User: The target is small ribosomal subunit protein cS23 from Euglena myxocylindracea.

Target sequence: MQKFVWKVVCLENKIAICLDQQLADKTSPVTEYFFWPQSDAWDELNKLLESKPWITLSNRIFVLNILTDLINYWDEKKSFDQSDWPLLKEKFPDVVFIYIK

Starting antibody Fv, numbered sequentially along each chain: VH: EVQLVQSGAEVKKPGESLKISCKGSGYNWTFQWIGWVRQMPGKGLEWMGIILLHTSTTRYSPSFQGQVTISADKSITTAYLQWSSLKASDTAMYYCARPAYLVGLGPYDLWGQGTLVTVSS VL: DIVMTQTPLSSPVTLGQPASISCRSSQSLSERPDLVYLSWLQQRPGQPPRLLIYEASKRDSGVPDRFSGSGAGTDFTLKISRVEAEDVGVYYCMQSSHYPHTFGGGTKVEIK

Computed backbone of the complex, before any changes:
């Protein structure tokens, strides 16, 4: 069974997003990081997922739904501050948030 | 309410241009696909093509490639179907509809009300 | 292109009796048994199409339980257990797993 994890680096005025594959006790990179909103991370990640035939269609639908919800939430909030951490974990339990500052 | 709302009926002459619209409302349509379907009088349904509102990425049925233009204005969550020169054989009902999944596949769970286009001399 | 073939073309039925509509695809739609993008649509006279069944067997919200779908691979069936007057219309199968998306030719259900 394939299992994927979104990783999000929370930066000032933007987020950087990548996808990893969960393997037992490790993760393996699937994509590089893409930025939102100054770059179009949604389009870049959607194209990249489509280009990887080893990712099943049901997994692609699942992870794209999470990415879309995440981006829409960021567009509403405009920032993911460290104080948002409890709510972010509650709303996005399958996403790993990384705060750098 | 989540819905697709199409522009009104059109009566045209052969050779005229036409652009009809389909607007998504009731939630955030930014990352949705909208497809176009033709139904000629007394006939079945024909898939014409599909567009992703966010990027204007389009796919056409081979039967309609080069015959129509599908476009979008994502700022108003609207897809368009356009003819540069109408023919009498373009007389039909035109529906827009969405596939349920953001990958541009899956069941078409929401349909517009239809736009009747009549092309006659 | 995946061709979708429906039978019968017309299904006159007595009110309260069952109806059965068949759809065959030119290629298997069941590359994975749990992921089949075969849908059934209903079009009542003068109305736009309406989704009844998705993923071959799942009823859309608000669809009466007298409608049921079954099948896998290339062969799919829509059944109406007891046809009611409001079931008059044309029924289409549709595959939406491969571009171009394609419809069956339609089956007209009418009360005799």
């Amino acid at each position: 069974m394939q299992k994927f994890v979104w990783k999000v680096v929370c930066l000032e005025n933007k987020i950087a997003i990548c996808l990893d594959q969960q393997l037992a006790d490790k993760t393996s990179p699937v994509t590089e990081y893409f930025f939102w909103p100054q770059s179009d991370a949604w389009d870049e990640l959607n194209k990249l997922l489509e280009s990887k035939p080893w990712i099943t269609l049901s997994n692609r639908i699942f992870v794209l739904n999470i990415l879309t919800d995440l981006i829409n939430y960021w567009d509403e909030k405009k920032s993911f501050d460290q104080s948002d951490w409890p709510l972010l974990k509650e709303k996005f339990p399958d996403v790993v948030f990384i705060y750098i500052k | 309410e989540v819905q697709l709302v199409q522009s009104g009926a059109e009566v045209k002459k052969p050779g005229e241009s036409l652009k009809i619209s389909c607007k998504g409302s009731g939630y955030n349509w930014t990352f949705q696909w909208i497809g176009w379907v033709r139904q000629m009088p007394g006939k079945g349904l024909e898939w014409m093509g599909i567009i992703l509102l966010h990027t204007s990425t389009t796919r056409y049925s081979p039967s309609f490639q080069g015959q129509v233009t599908i476009s979008a204005d994502k700022s108003i969550t609207t897809a368009y179907l356009q003819w540069s020169s109408l023919k009498a054989s373009d007389t039909a009902m035109y529906y827009c509809a969405r596939p349920a999944y953001l990958v541009g596949l899956g069941p078409y769970d929401l349909w517009g009300q239809g736009t009747l286009v009549t092309v006659s001399s | 292109d995946i061709v979708m073939t429906q039978t019968p073309l017309s299904s006159p039925v007595t009110l309260g009796q069952p109806a059965s509509i068949s759809c065959r695809s030119s290629q298997s739609l069941s590359e994975r048994p749990d992921l089949v993008y075969l849908s059934w649509l209903q079009q009542r006279p003068g109305q736009p199409p309406r989704l009844l069944i998705y993923e071959a067997s799942k009823r859309d919200s608000g669809v009466p339980d007298r409608f049921s779908g079954s099948g896998a691979g290339t062969d799919f069936t829509l059944k109406i257990s007891r046809v009611e007057a409001e079931d008059v219309g044309v029924y289409y199968c549709m595959q939406s797993s491969h571009y171009p998306h394609t419809f069956g030719g339609g089956t007209k259900v009418e009360i005799k």

Advisor: Every structure and binding outcome discussed here is a computational prediction rather than a measurement.

User: What does VL R32D do?

Advisor: VL Arg32, in CDR-L1, only grazes target Thr56 and Leu57. The mutant ranks about level with the starting design, which remains the parent sequence. The aspartate makes no lasting contact, so this position probably lies too near the edge of the interface for charge reversal to matter much.

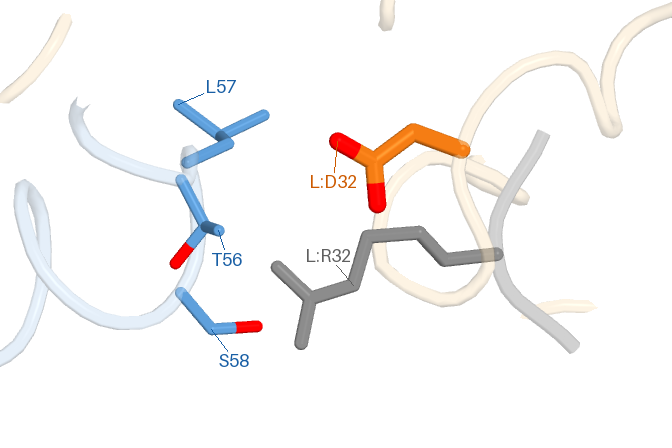
VL R32D is shown near target Thr56, Leu57 and Ser58, with the old side chain gray, the new one orange and target residues blue. Dashes in these pictures mark polar contacts in a single prediction; the description keeps to bonds found in a majority of the models.

User: What about VH L102Y + VL R32D?

Advisor: VH Leu102, in CDR-H3, rests against target Leu64 and Thr68, while VL Arg32 skims target Thr56 and Leu57. This mutant ranks better and becomes the parent sequence, with both substitutions carried forward. VH Tyr102 keeps the leucine's contacts and adds target Asn65, and VH Phe31 gains target Asn72. Since VL R32D alone makes little difference, the tyrosine likely deserves the credit, its broad ring covering more of the target helix.

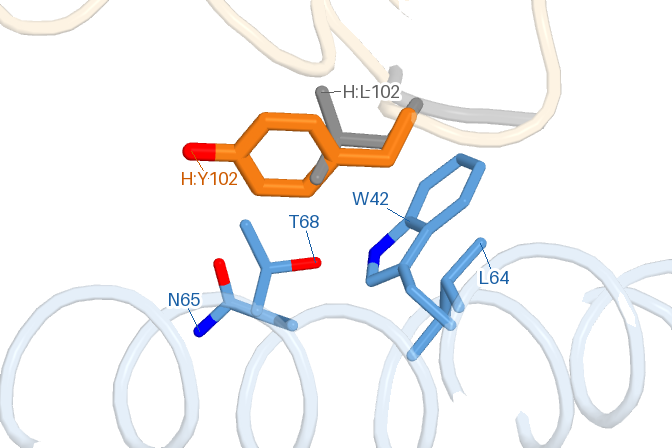
VH L102Y is shown with target Trp42, Leu64, Asn65 and Thr68.

User: How does VH T55N fare?

Advisor: VH Thr55, in CDR-H2, sits against target Asp43. The ranking is essentially unchanged, and the parent sequence keeps threonine. The asparagine forms a hydrogen bond to the same aspartate, but that bond may do little more than replace those both groups would otherwise make with water.

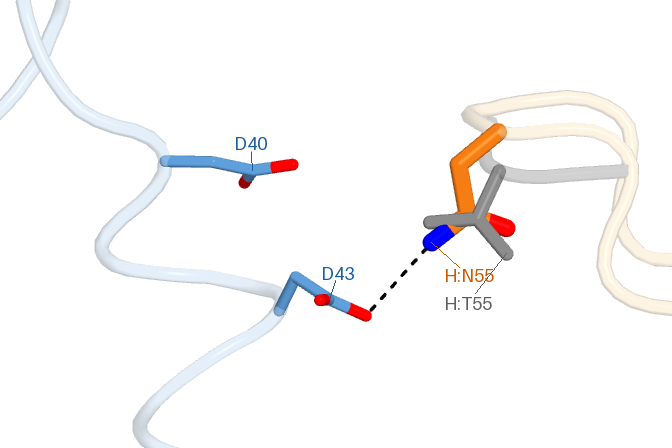
VH T55N appears beside target Asp40 and Asp43.

User: And VH L52Y?

Advisor: VH Leu52, also in CDR-H2, lies against target Trp42. The mutant ranks far worse and is set aside. No reliable binding arrangement emerges, so the tyrosine's contacts cannot be read. One plausible explanation is that the space beside the target tryptophan accommodates a leucine but not a longer, rigid ring.

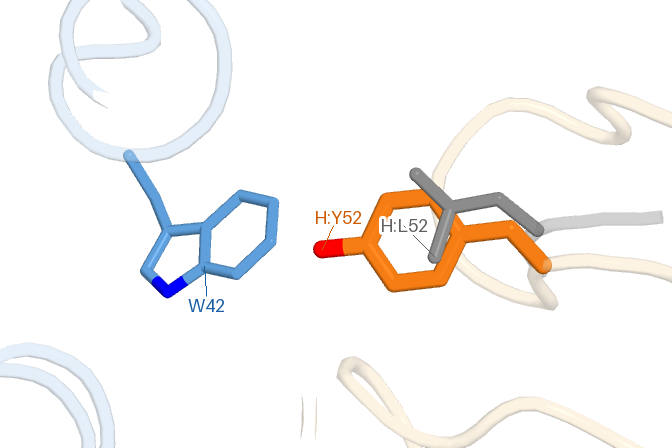
VH L52Y is drawn with target Trp42.

User: What happens with VH V103M?

Advisor: VH Val103, in CDR-H3, contacts target Arg60 and Ile61. Methionine slightly underperforms it in silico, so valine stays. The longer side chain keeps both contacts and reaches target Leu64, but VH His54 loses target Trp36, and the salt bridge from VH Arg59 to target Glu50 disappears. The extra length may shift the fit enough to outweigh the local gain.

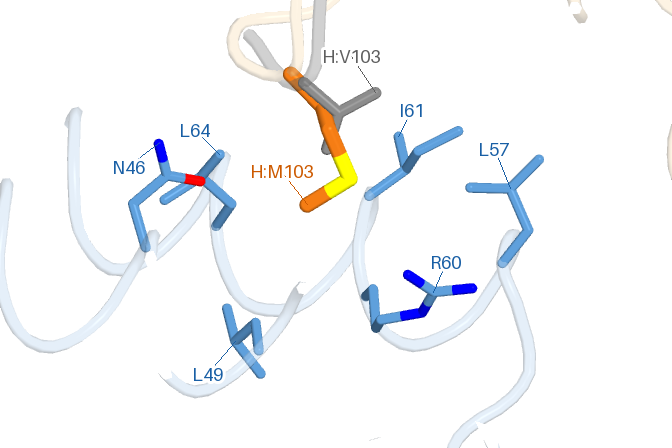
VH V103M is shown among target Asn46, Leu49, Leu57, Arg60, Ile61 and Leu64.

User: How does VH F31Q compare?

Advisor: VH Phe31, in CDR-H1, touches target Trp36, Trp42, Thr68, Ile71 and Asn72. With glutamine, the design ranks far worse, and the parent sequence stands. The antibody can no longer be placed on the target with confidence. This largely aromatic and aliphatic patch probably needs a broad nonpolar partner, which a flexible, polar amide cannot provide.

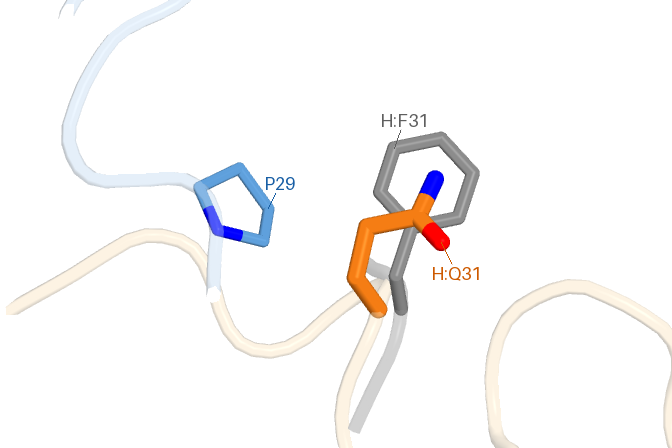
VH F31Q is shown with target Pro29, with the old binder overlaid on the new pose.

User: What is the result for VH V103W?

Advisor: The valine at VH 103 again starts out against target Arg60 and Ile61. This mutant underperforms by a wide margin in silico and is dropped. Its placement is too uncertain for contacts to be assigned. Taken with the milder setback from methionine, this suggests limited room: a flexible chain can partly adapt, whereas a bulky double ring cannot.

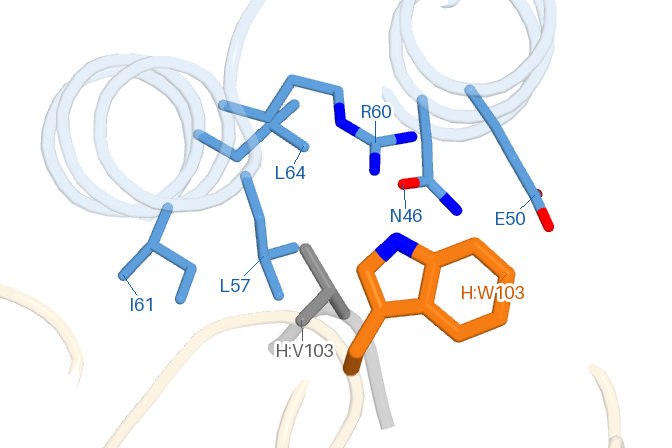
VH V103W appears with target Asn46, Glu50, Leu57, Arg60, Ile61 and Leu64.

User: What about VL D34K?

Advisor: VL Asp34, in CDR-L1, makes only glancing contact with target Ser58. The mutant ranks about the same, leaving the parent sequence as it is. Lysine brushes that serine just as lightly, which suggests that neither charge finds an important partner here.

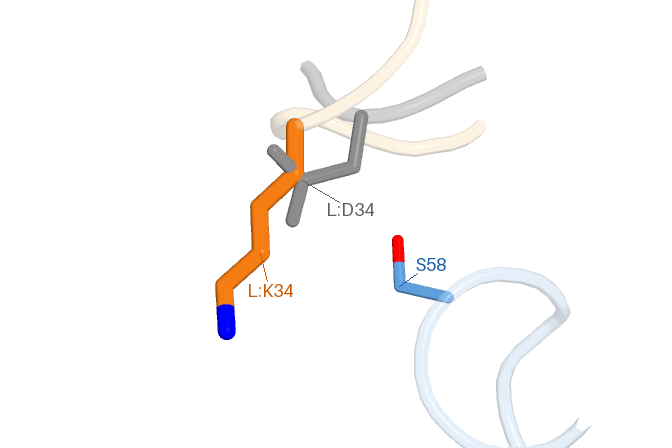
VL D34K is drawn next to target Ser58.

User: And VH T55H + VL D34Q?

Advisor: VH Thr55 leans on target Asp43, and VL Asp34 just reaches target Ser58. Together the substitutions rank worse, and neither is kept. VH His55 retains target Asp43 and adds a hydrogen bond to target Asp40, while its neighbor VH His54 loses target Trp36. VL Gln34 stays peripheral. The larger histidine might disturb CDR-H2, but neither substitution is tested alone, so the cause remains open.

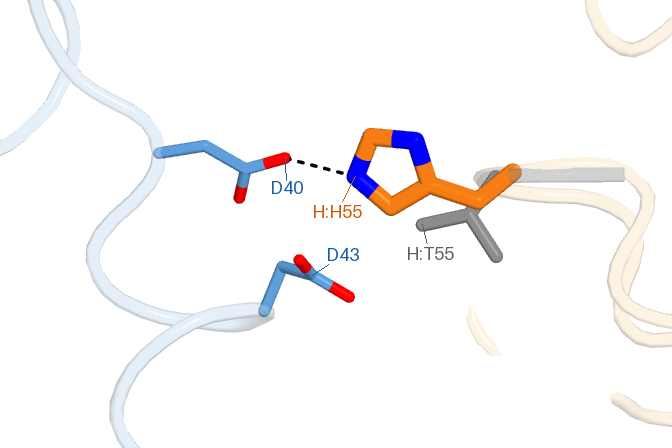
VH T55H is shown with target Asp40 and Asp43.

User: How does VH Y102V + VL L35Y do?

Advisor: VH Tyr102 covers target Leu64, Asn65 and Thr68, while VL Leu35 lightly touches target Ser58. The pair underperforms the parent sequence in silico and is discarded. VH Val102 contacts target Trp42 and Leu64 but gives up Asn65 and Thr68. VL Tyr35 settles against target Ser58 and Ile61, and VL Asp32 gains a hydrogen bond to the backbone of target Leu57. Reduced helix coverage at VH 102 would fit the earlier benefit of tyrosine, though the VL substitution may contribute too.

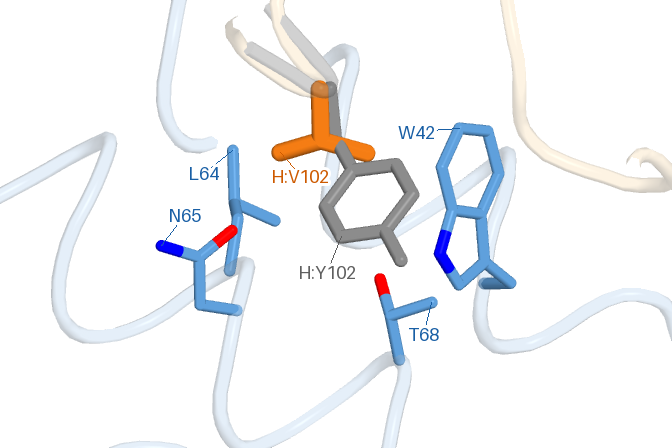
VH Y102V appears with target Trp42, Leu64, Asn65 and Thr68.

User: What does VH N28K do?

Advisor: VH Asn28, in CDR-H1, hydrogen-bonds to target Asn72. The ranking hardly moves, and asparagine is retained. Lysine lies along target Asn72 and forms a salt bridge with target Asp75. This looks like an even trade of one polar interaction for another, perhaps because solvent weakens the charge pairing.

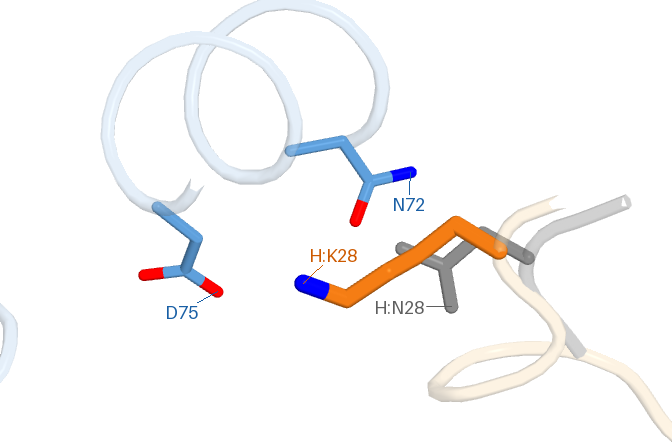
VH N28K is drawn with target Asn72 and Asp75.

User: What happens with VL S97L?

Advisor: VL Ser97, in CDR-L3, has no consistent contact with the target. The mutant outperforms the parent sequence in silico and takes its place. Leucine only brushes target Leu57; elsewhere, VH Asn28 packs against target Asn72, and VH Arg59 loses its salt bridge to target Glu50. A more nonpolar environment around target Leu57 may help, but the contacts do not clearly explain the gain.

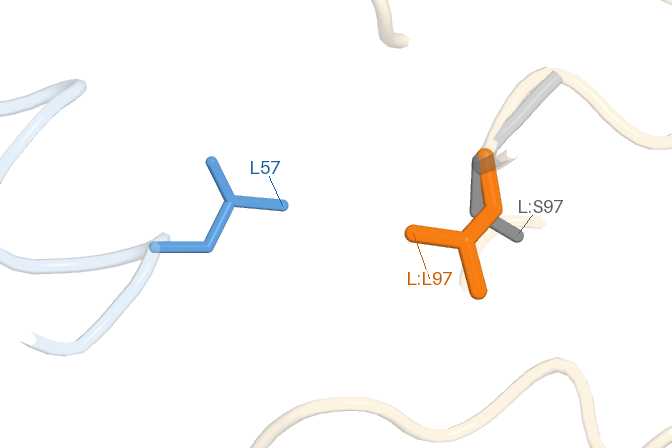
VL S97L is shown near target Leu57.

User: How does VH T55N fare in this parent sequence?

Advisor: VH Thr55 still rests on target Asp43. Once again the result is roughly a tie, and the substitution is not adopted. The asparagine hydrogen-bonds to that aspartate as before, and VL Asp32 gains a hydrogen bond to the backbone of target Leu57. The same result in two backgrounds suggests that either small polar residue serves at VH 55.

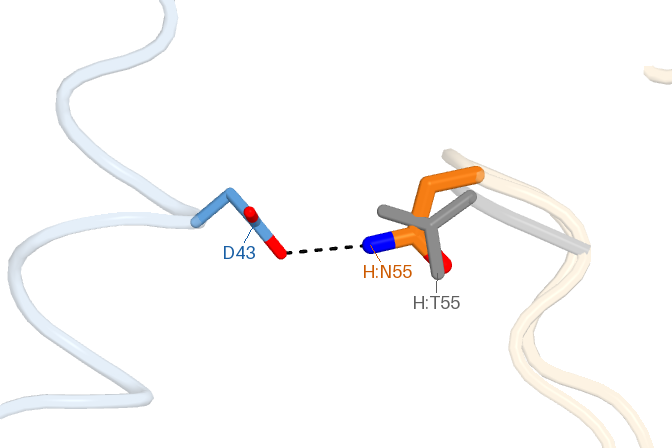
VH T55N appears beside target Asp43.

User: And VH Y101V + VL Y37W?

Advisor: VH Tyr101, in CDR-H3, contacts target Ile61, and VL Tyr37, in CDR-L1, contacts target Leu57. This mutant ranks slightly worse, so both tyrosines stay. VH Val101 still touches target Ile61, and VL Trp37 now meets that isoleucine too, while VL Leu35 picks up target Leu57. The smaller valine may bury less surface, or the tryptophan may crowd its neighbors; the two effects cannot be separated.

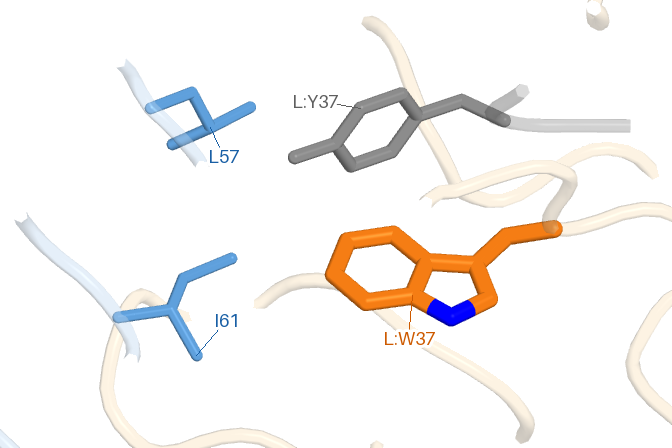
VL Y37W is drawn with target Leu57 and Ile61.

User: What about VH F31V?

Advisor: VH Phe31 spans target Trp36, Trp42, Thr68, Ile71 and Asn72. Valine ranks far worse and is not carried forward. It keeps target Trp42 and Thr68 and hydrogen-bonds through its backbone to target Asn72, but no longer reaches target Trp36 or Ile71. VH Asn28 also shifts from target Asn72 to Asp75. Alongside the glutamine result, this implies that the site needs the ring's size and shape as well as its nonpolar character.

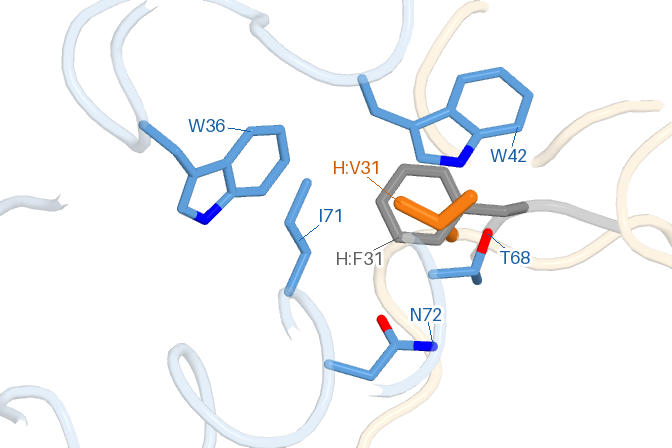
VH F31V is shown among target Trp36, Trp42, Thr68, Ile71 and Asn72.

User: How does VL Y37L compare?

Advisor: VL Tyr37 lies against target Leu57. The mutant ranks better and becomes the parent sequence. VL Leu37 itself scarcely touches that residue, while VL Leu35 moves from target Ser58 onto Leu57. A smaller side chain may let the loop settle more comfortably on this nonpolar spot. That is tentative, since VL Leu35 also gains this contact in the slightly worse mutant containing VL Trp37.

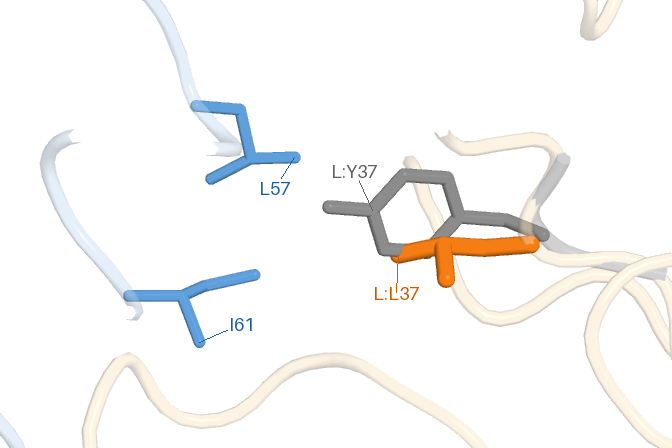
VL Y37L appears with target Leu57 and Ile61.

User: Which design is best overall?

Advisor: It carries VH L102Y + VL R32D + VL Y37L + VL S97L. It ranks far better than the starting design, and its interface is predicted with confidence.

Final sequence: VH: EVQLVQSGAEVKKPGESLKISCKGSGYNWTFQWIGWVRQMPGKGLEWMGIILLHTSTTRYSPSFQGQVTISADKSITTAYLQWSSLKASDTAMYYCARPAYYVGLGPYDLWGQGTLVTVSS VL: DIVMTQTPLSSPVTLGQPASISCRSSQSLSEDPDLVLLSWLQQRPGQPPRLLIYEASKRDSGVPDRFSGSGAGTDFTLKISRVEAEDVGVYYCMQSLHYPHTFGGGTKVEIK

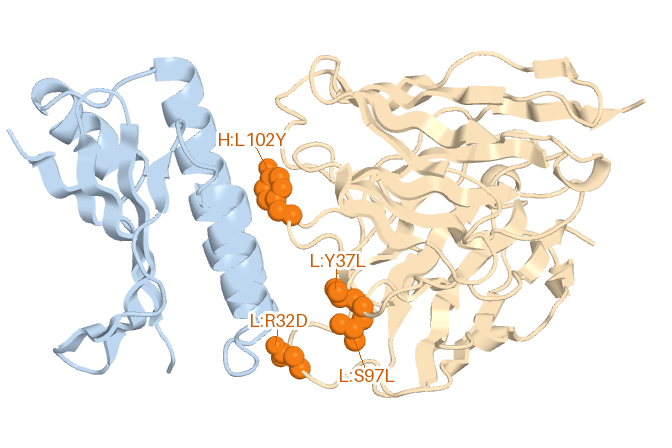
The whole final complex is shown with the target pale blue, the binder pale orange and the side chains that differ from the start as orange spheres.

User: What does this target want from a binder?

Advisor: The predictions favor aromatic rings at two positions: VH Phe31 on the patch formed by target Trp36, Trp42 and Ile71, and VH Tyr102 along target Leu64, Asn65 and Thr68. They favor compact nonpolar side chains nearby, with VH Leu52 against target Trp42 and VH Val103 against target Arg60 and Ile61. Leucine is also preferred at VL 37 and VL 97, near target Leu57, which VL Leu35 and VH Leu105 contact in the final model.

Polar contacts complete the modelled interface: VH Asn28 with target Asn72, VH His54 with target Asp40, VH Arg59 with target Glu50, and VL Asp32 with target Ser58. A new hydrogen bond at VH 55, a salt bridge at VH 28 or a lone charge reversal at VL 32 or VL 34 brings no clear predicted benefit. The changes to avoid most are replacing the ring at VH 31 with a small or polar side chain and putting bulky aromatics at VH 52 or VH 103.